Q: How does a binder grip a helical surface where oily methionine, valine and tyrosine side chains lie among glutamines and scattered charges? That is the problem posed by this site on the IMS import disulfide relay-system CHCH-CHCH-like Cx9C domain-containing protein of Filobasidium floriforme.

The target is: MDIAYNLVASKCAQQMQAYQECVMKNQDGNWADICRDQSQAVTQCANETIPNLSSLKTTCQSQIETYTRCVDSASRTGLSDKEMEESCRDSMKDLWKCCEGVLGGVAGGSS

The starting binder, a nanobody, is: QVQLQESGGGLVQAGGSLRLSCAASGSSFSKNAMGWYRQAPGKQRELLASISSGGNTDYADSVKDRFTISRDNAKNTVYLQINSLKPEDTAVYYCNSLEMINYGTMESYWGQGTQVTVSS

Computed backbone of the complex, before any changes:
Amino acid sequence: MDIAYNLVASKCAQQMQAYQECVMKNQDGNWADICRDQSQAVTQCANETIPNLSSLKTTCQSQIETYTRCVDSASRTGLSDKEMEESCRDSMKDLWKCCEGVLGGVAGGSS
Amino acid sequence: QVQLQESGGGLVQAGGSLRLSCAASGSSFSKNAMGWYRQAPGKQRELLASISSGGNTDYADSVKDRFTISRDNAKNTVYLQINSLKPEDTAVYYCNSLEMINYGTMESYWGQGTQVTVSS
Repeated sequence: MDIAYNLVASKCAQQMQAYQECVMKNQDGNWADICRDQSQAVTQCANETIPNLSSLKTTCQSQIETYTRCVDSASRTGLSDKEMEESCRDSMKDLWKCCEGVLGGVAGGSS
Repeated sequence: QVQLQESGGGLVQAGGSLRLSCAASGSSFSKNAMGWYRQAPGKQRELLASISSGGNTDYADSVKDRFTISRDNAKNTVYLQINSLKPEDTAVYYCNSLEMINYGTMESYWGQGTQVTVSS
């Protein structure tokens, strides 16, 4: 999910960089074992950043899939960000409504 | 899937310079870490330079004063400027991309390589 990835990439940039650096230096070895601590740090930060991610994936799977297909199609045809937003507006609204239900209206309660 | 296409290699005299390019397609380039490696015949592949998704660079000690890595996210391209070339720099140069799949898994993608030959 692109939105979740962008949030994780923003909040967890240091952890992601450390993991990328570890893998880059250990490509000829078993980096899954060698870089385990760095991988776990990314996973922990991601889980803290999106605390309901598991529930969101389970409950909103259909909406996520529909939105993801729309965005992938727009990207493959080279649409701009504005054109993509227009093309995927309905699927984004559906995903938003589902996410509101799972997260208890978080989007509407911001200061 | 990421596809990588290197260019800019060739034959150059010692002391000369080349700029290698690696164009990426098939994924969001700005989220990937990029690296340059080389492999001379009979030797192990050697990491030369890397640039993280956030733009932080790192270099092998053997090249840090002669090589410069950079990226252009608008063009989905990573570059390696290689200066003050020596015959010892003769090798196939490979571009690498690391994509994070699910916050704990990396996929590694390699280009086909570009030959750099440094004559004396």

A: It has to cover the oily patches while giving buried polar groups partners. All structures and binding effects here are computed estimates, untested by experiment. Numbering runs sequentially along each chain, not by an antibody scheme.

Q: The binder's Tyr103, in CDR3, lies against target Tyr5, Val8 and Ala46 and hydrogen-bonds to Thr43 and the Tyr5 backbone. Should I expect Y103N to boost binding?

A: No, expect a steep decline. No reliable bound arrangement emerges. Asparagine is probably too short and polar to cover the ring's patch.

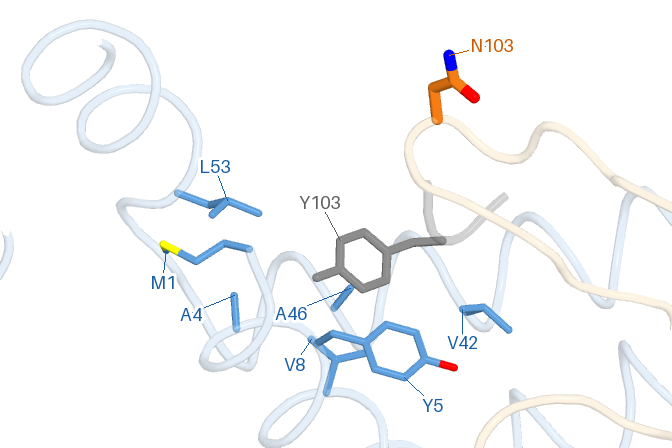
Y103N overlaid on the earlier pose near target Tyr5, Val8 and Ala46, with the old side chain gray, the new one orange and target residues blue. In every panel, a dashed line is a polar contact in that particular model; the text follows the consensus of the predictions, so the two can differ.

Q: Gly35 in CDR1 grazes target Met24, and Asp58 in CDR2 forms a salt bridge with target Lys25. Is G35F+D58Y an improvement?

A: No, a large predicted regression, with no dependable placement. Phenylalanine may crowd the interface, and tyrosine gives up the charge pair; either could be responsible.

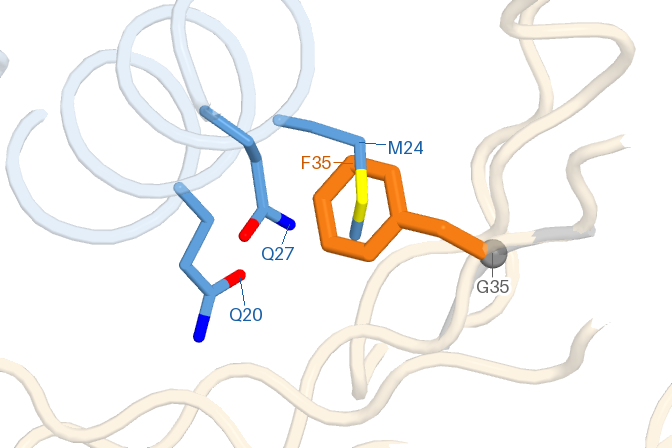
G35F overlaid on the earlier pose near target Gln20, Met24 and Gln27.

Q: Ala33 in CDR1 touches target Gln20, while Leu98 in CDR3 covers target Val23 and Met24. What happens to affinity with A33V+L98V?

A: Predicted affinity falls. The new contacts are uncertain, but valine branches close to the backbone and may be too wide at 33 or too short at 98.

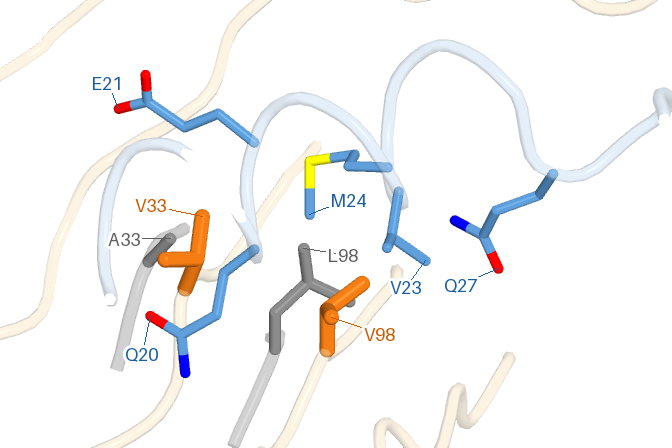
A33V+L98V beside target Gln20, Val23 and Met24.

Q: Should I expect a boost from L98F+Y103H, which changes the residues covering target Met24 and Tyr5?

A: No, expect a sharp drop. The binder finds no convincing position. Phenylalanine may overfill leucine's space, and histidine offers less nonpolar surface than tyrosine.

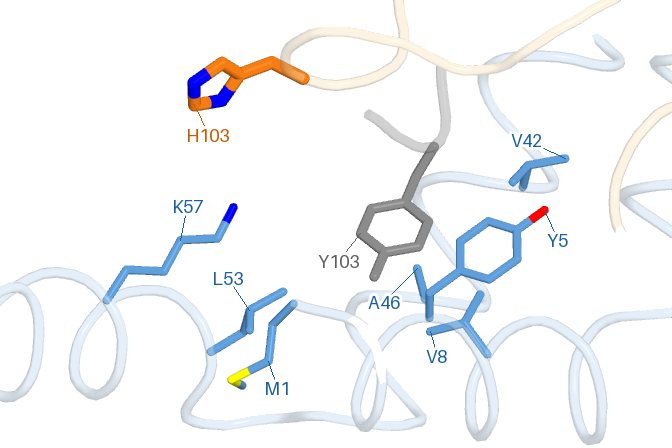
Y103H overlaid on the earlier pose near target Tyr5, Val8 and Ala46.

Q: Asn56 in CDR2 hydrogen-bonds to target Gln17, and Ser108 in CDR3 to target Gln27. Does N56S+S108E improve binding?

A: No, a major regression is predicted, leaving the contacts unresolved. Glutamate might be repelled by nearby target Asp28, though this step cannot separate the swaps.

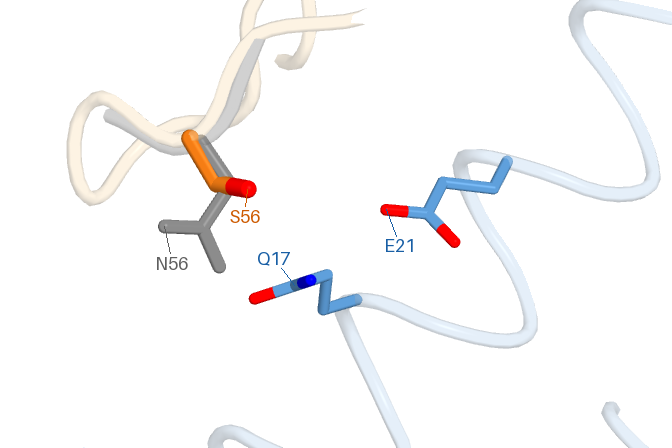
N56S overlaid on the earlier pose near target Gln17 and Glu21.

Q: What happens when those same glutamine partners change through N56R+S108N?

A: Computed affinity falls. Both new residues keep their glutamine bonds, but binder Ser53 loses a hydrogen bond to target Gln20, Tyr103 loses one to target Thr43, and Met106 leaves target Val23. The larger side chains may shift the binder's seating.

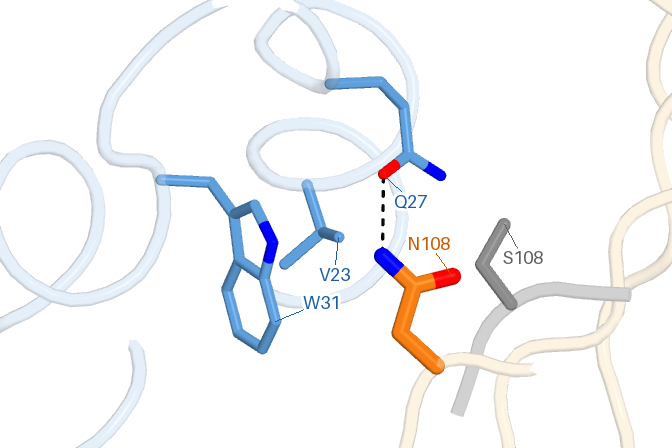
S108N beside target Val23, Gln27 and Trp31.

Q: Asp58 pairs with target Lys25, and the backbone of Gly104 in CDR3 bonds to target Tyr19 and Ser39. Should D58N+G104F strengthen binding?

A: No, expect a decline. Asn58 trades the salt bridge for a hydrogen bond to target Glu21. Phe104 touches target Thr43 but loses the Ser39 bond, and the contacts lost in the previous step disappear here too. The gains apparently cannot repay those losses.

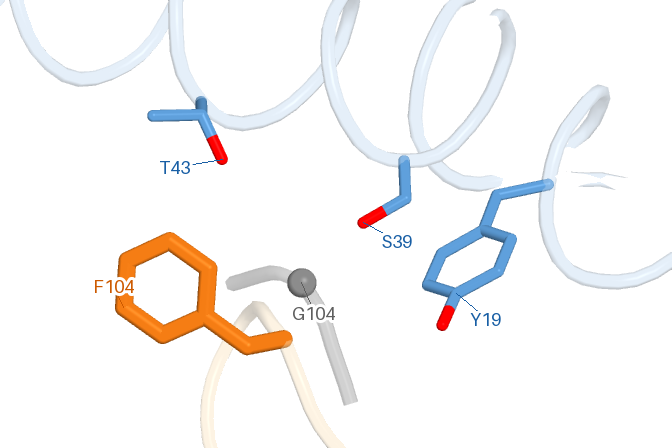
G104F beside target Tyr19, Ser39 and Thr43.

Q: Ser50 in CDR2 rests against target Met24. Is S50G an improvement?

A: No, a predicted regression, without a trustworthy pose. Removing even this small side chain may leave a gap beside the methionine or loosen the binder's strand.

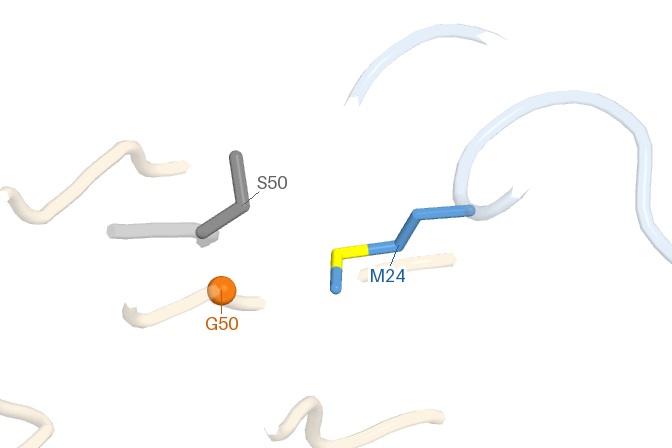
S50G beside target Met24.

Q: Gly35 skims target Met24, and Met100 in CDR3 contacts target Met16 and Val42. What does G35E+M100I do to affinity?

A: Modelled affinity plunges, and the complex is poorly defined. Glutamate could bury an unpaired charge, while branched isoleucine may lack methionine's flexible reach.

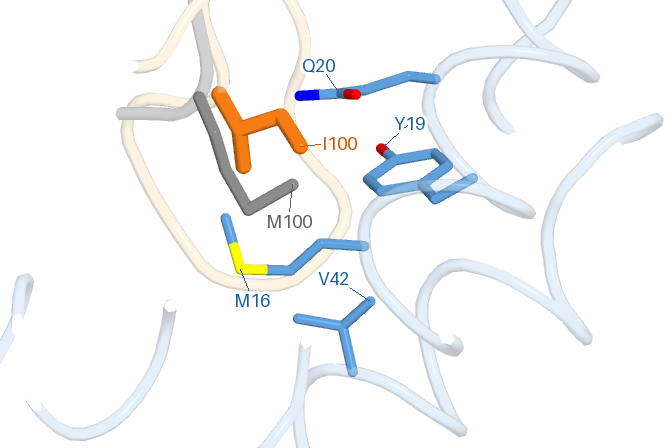
M100I overlaid on the earlier pose near target Met16, Tyr19 and Val42.

Q: Leu98 and Tyr103 cover the patches around target Val23 and Val8, respectively. Should I expect L98E+Y103L to help?

A: No, expect a large decline, with no clear binding geometry. A carboxylate probably suits the oily patch poorly, and leucine lacks tyrosine's ring and hydroxyl.

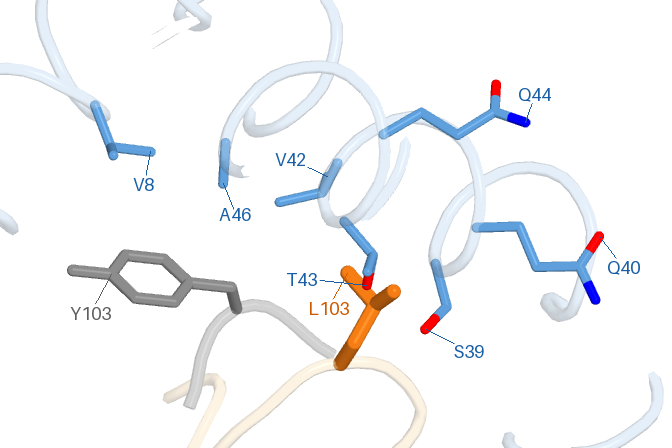
Y103L overlaid on the earlier pose near target Val8, Thr43 and Ala46.

Q: Lys31 in CDR1 leans on target Tyr5, and Asn96 in CDR3 hydrogen-bonds to target Gln27. Does K31R+N96I improve on the starting design, still the current lead?

A: Yes, a predicted improvement, and both swaps carry forward into the current lead. Arg31 keeps the contact with target Tyr5 and adds a salt bridge to Asp2. Ile96 nestles against target Met24 and Gln27. In the framework, Trp110 gains a hydrogen bond to target Gln27, while Tyr37 loses its own, along with its packing against target Met24. The charge pair, the nonpolar cover or both could explain the gain.

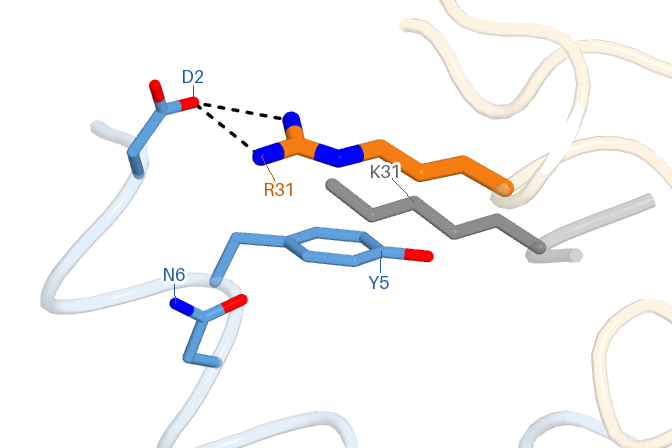
K31R beside target Asp2, Tyr5 and Asn6.

Q: With Arg31 now paired to target Asp2 and Ala33 against target Gln20, what happens with R31G+A33Y?

A: Predicted affinity falls. Tyr33 spreads over target Gln20, Glu21 and Met24, but Gly31 loses the salt bridge. Binder Ser53 also loses its bonds to target Gln20, and Ser50 leaves target Met24, so the ring may be displacing its neighbours.

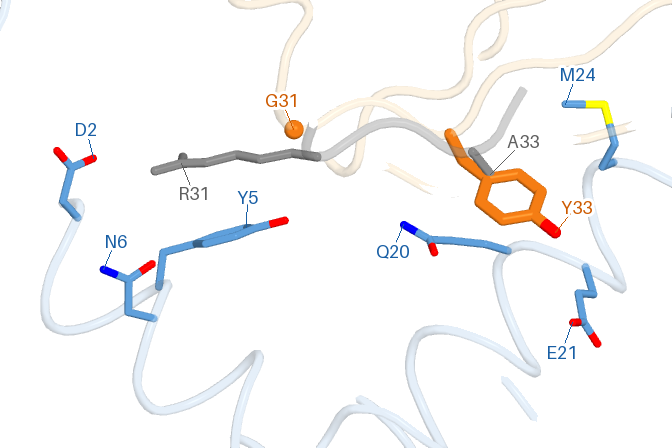
R31G+A33Y beside target Asp2, Tyr5, Gln20 and Met24.

Q: Gly35 only brushes target Met24, as Ser52 in CDR2 does target Gln17 and Gln20. Should G35L+S52G boost binding?

A: No, expect a severe decline, with no settled pose. Every larger residue tried at 35 has fared badly, suggesting little room there, although each came with a second swap.

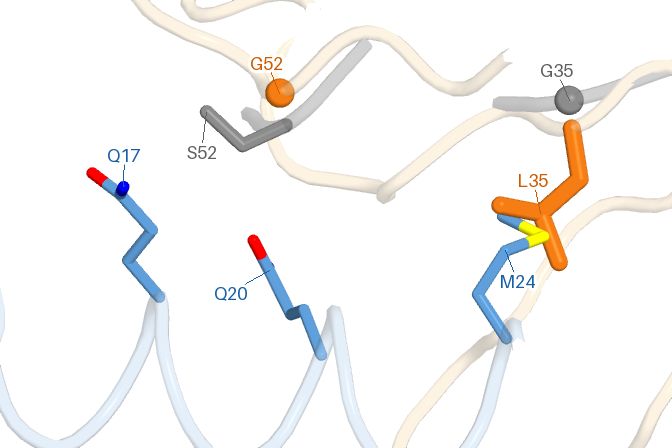
G35L+S52G overlaid on the earlier pose near target Gln17, Gln20 and Met24.

Q: In the current lead, Asn56 touches target Gln17 and hydrogen-bonds to Glu21. Is N56S alone an improvement?

A: No; predicted binding is about the same, so asparagine stays. Serine hydrogen-bonds to target Gln17, apparently a fair exchange. That casts suspicion on S108E in the earlier pair, though the background differed.

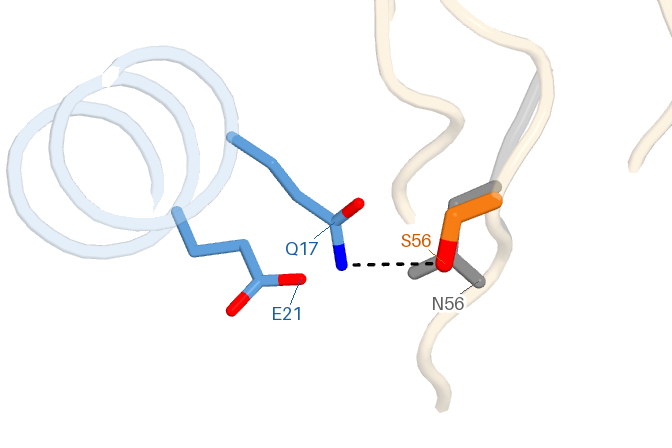
N56S beside target Gln17 and Glu21.

Q: Met100 now contacts target Met16 and Tyr19, while Tyr103 spans target Met1, Tyr5, Val8 and Ala46 and bonds to Thr43. What happens with M100Y+Y103V?

A: Affinity is expected to fall. Tyr100 keeps methionine's partners and adds target Tyr5, but Val103 touches only target Thr43. A ring at 100 seemingly cannot replace the one at 103.

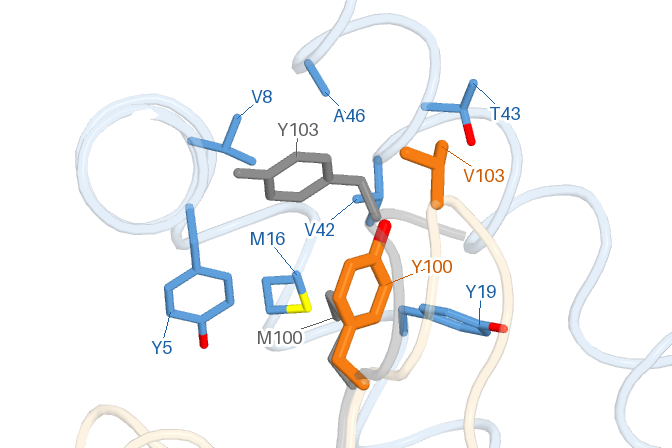
M100Y+Y103V beside target Tyr5, Met16, Tyr19 and Thr43.

Q: Asn102 in CDR3 has no lasting target contact, and Gly104 bonds to target Tyr19 and Ser39. Should I expect a boost from N102G+G104P?

A: No, expect a decline. Gly102 stays unengaged, and Pro104 keeps only the bond to target Tyr19. Binder Tyr103 lets go of target Tyr5, and Arg31 loses its salt bridge. Altered backbone flexibility may reshape the loop.

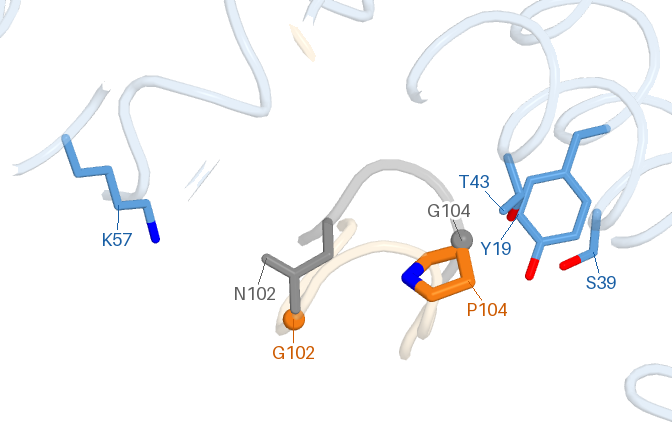
N102G+G104P beside target Tyr19, Ser39 and Thr43.

Q: Glu107 in CDR3 also lacks a persistent target contact. Is E107Y an improvement?

A: Yes, a predicted improvement, and it joins the current lead. Tyr107 makes no steady contact either. The backbone of binder Met106 gains a hydrogen bond to target Trp31, while Ile96 leaves target Gln27 and Tyr103 leaves target Tyr5. These contacts do not clearly explain the gain; an effect on loop shape or charge is possible.

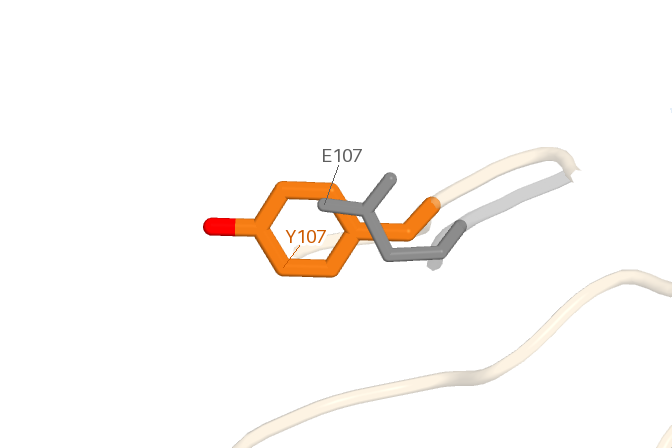
E107Y, with no target residue close enough to draw.

Q: Arg31 still engages target Asp2 and Tyr5. What happens to affinity with R31M?

A: Computed affinity falls. Methionine keeps target Tyr5 but cannot pair with Asp2. Binder Tyr103 regains target Tyr5 but loses a backbone bond to Thr43, and Met106 loses its bond to target Trp31. This lone swap suggests that arginine's charge matters.

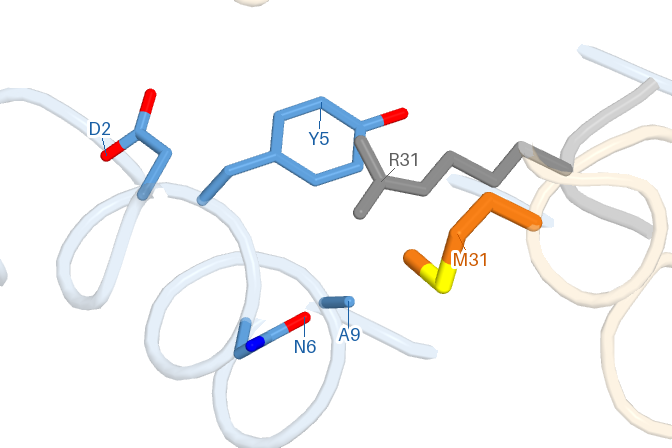
R31M beside target Asp2, Tyr5 and Ala9.

Q: Ser52 lightly touches target Gln17 and Gln20, and Gly104 bonds to target Tyr19 and Ser39. Should S52R+G104D boost binding?

A: No, expect a decline. Asp104 keeps both backbone bonds, and Arg52 lies along both glutamines and pairs with target Glu21. However, binder Asp58 loses target Lys25 and sits near the like-charged Glu21, while Asn56 leaves target Gln17 and Met100 leaves target Val42. The new salt bridge may cost more than it brings.

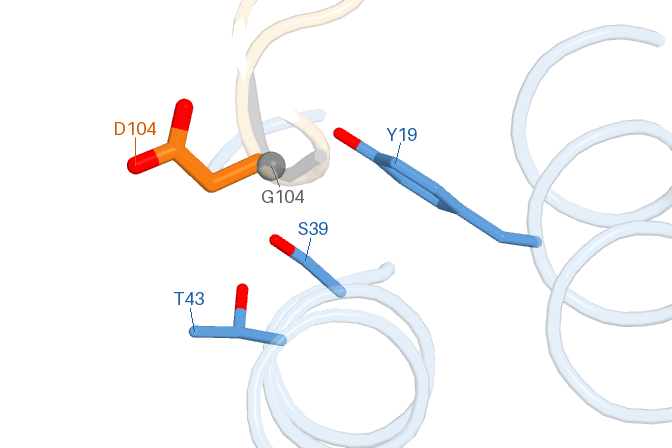
G104D beside target Tyr19, Ser39 and Thr43.

Q: Which design comes out best overall?

A: The one carrying K31R+N96I+E107Y. It is predicted to bind far better than the start, with moderate confidence in its interface.

Its sequence is: QVQLQESGGGLVQAGGSLRLSCAASGSSFSRNAMGWYRQAPGKQRELLASISSGGNTDYADSVKDRFTISRDNAKNTVYLQINSLKPEDTAVYYCISLEMINYGTMYSYWGQGTQVTVSS

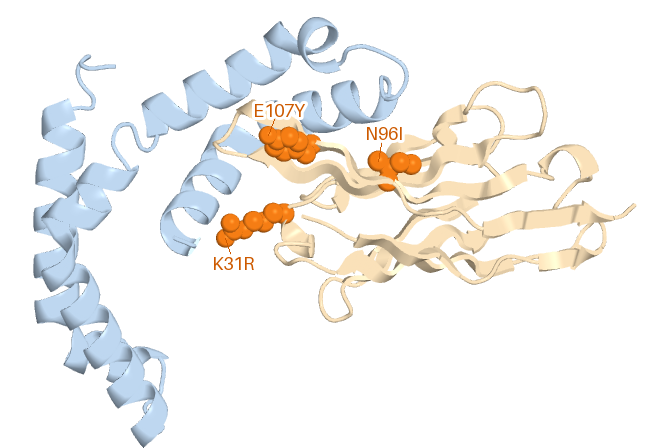
The final complex, with the target pale blue, the binder pale orange and the side chains changed by K31R+N96I+E107Y as orange spheres.

Q: What does this target want from a binder?

A: The predictions favor a nonpolar centre: Ile96 and Leu98 over target Met24, Met100 and Met106 around target Tyr19, and Tyr103 against target Val8 and Ala46. Around it they favor matched charges, with binder Arg31, Arg45 and Asp58 facing target Asp2, Asp28 and Lys25, respectively. Hydrogen bonds complete the fit, from Ser53 to target Gln20, Ser108 and Trp110 to target Gln27, and the Gly104 backbone to target Tyr19 and Ser39. Tyrosine is preferred to glutamate at 107, apparently for indirect reasons.

They disfavor replacing binder Tyr103, stripping Ser50 of its side chain or removing the charge at 31. More tentatively, since the evidence comes from paired swaps, they favor keeping binder positions 33, 35 and 104 small and avoiding acidic side chains at 35, 98 and 108.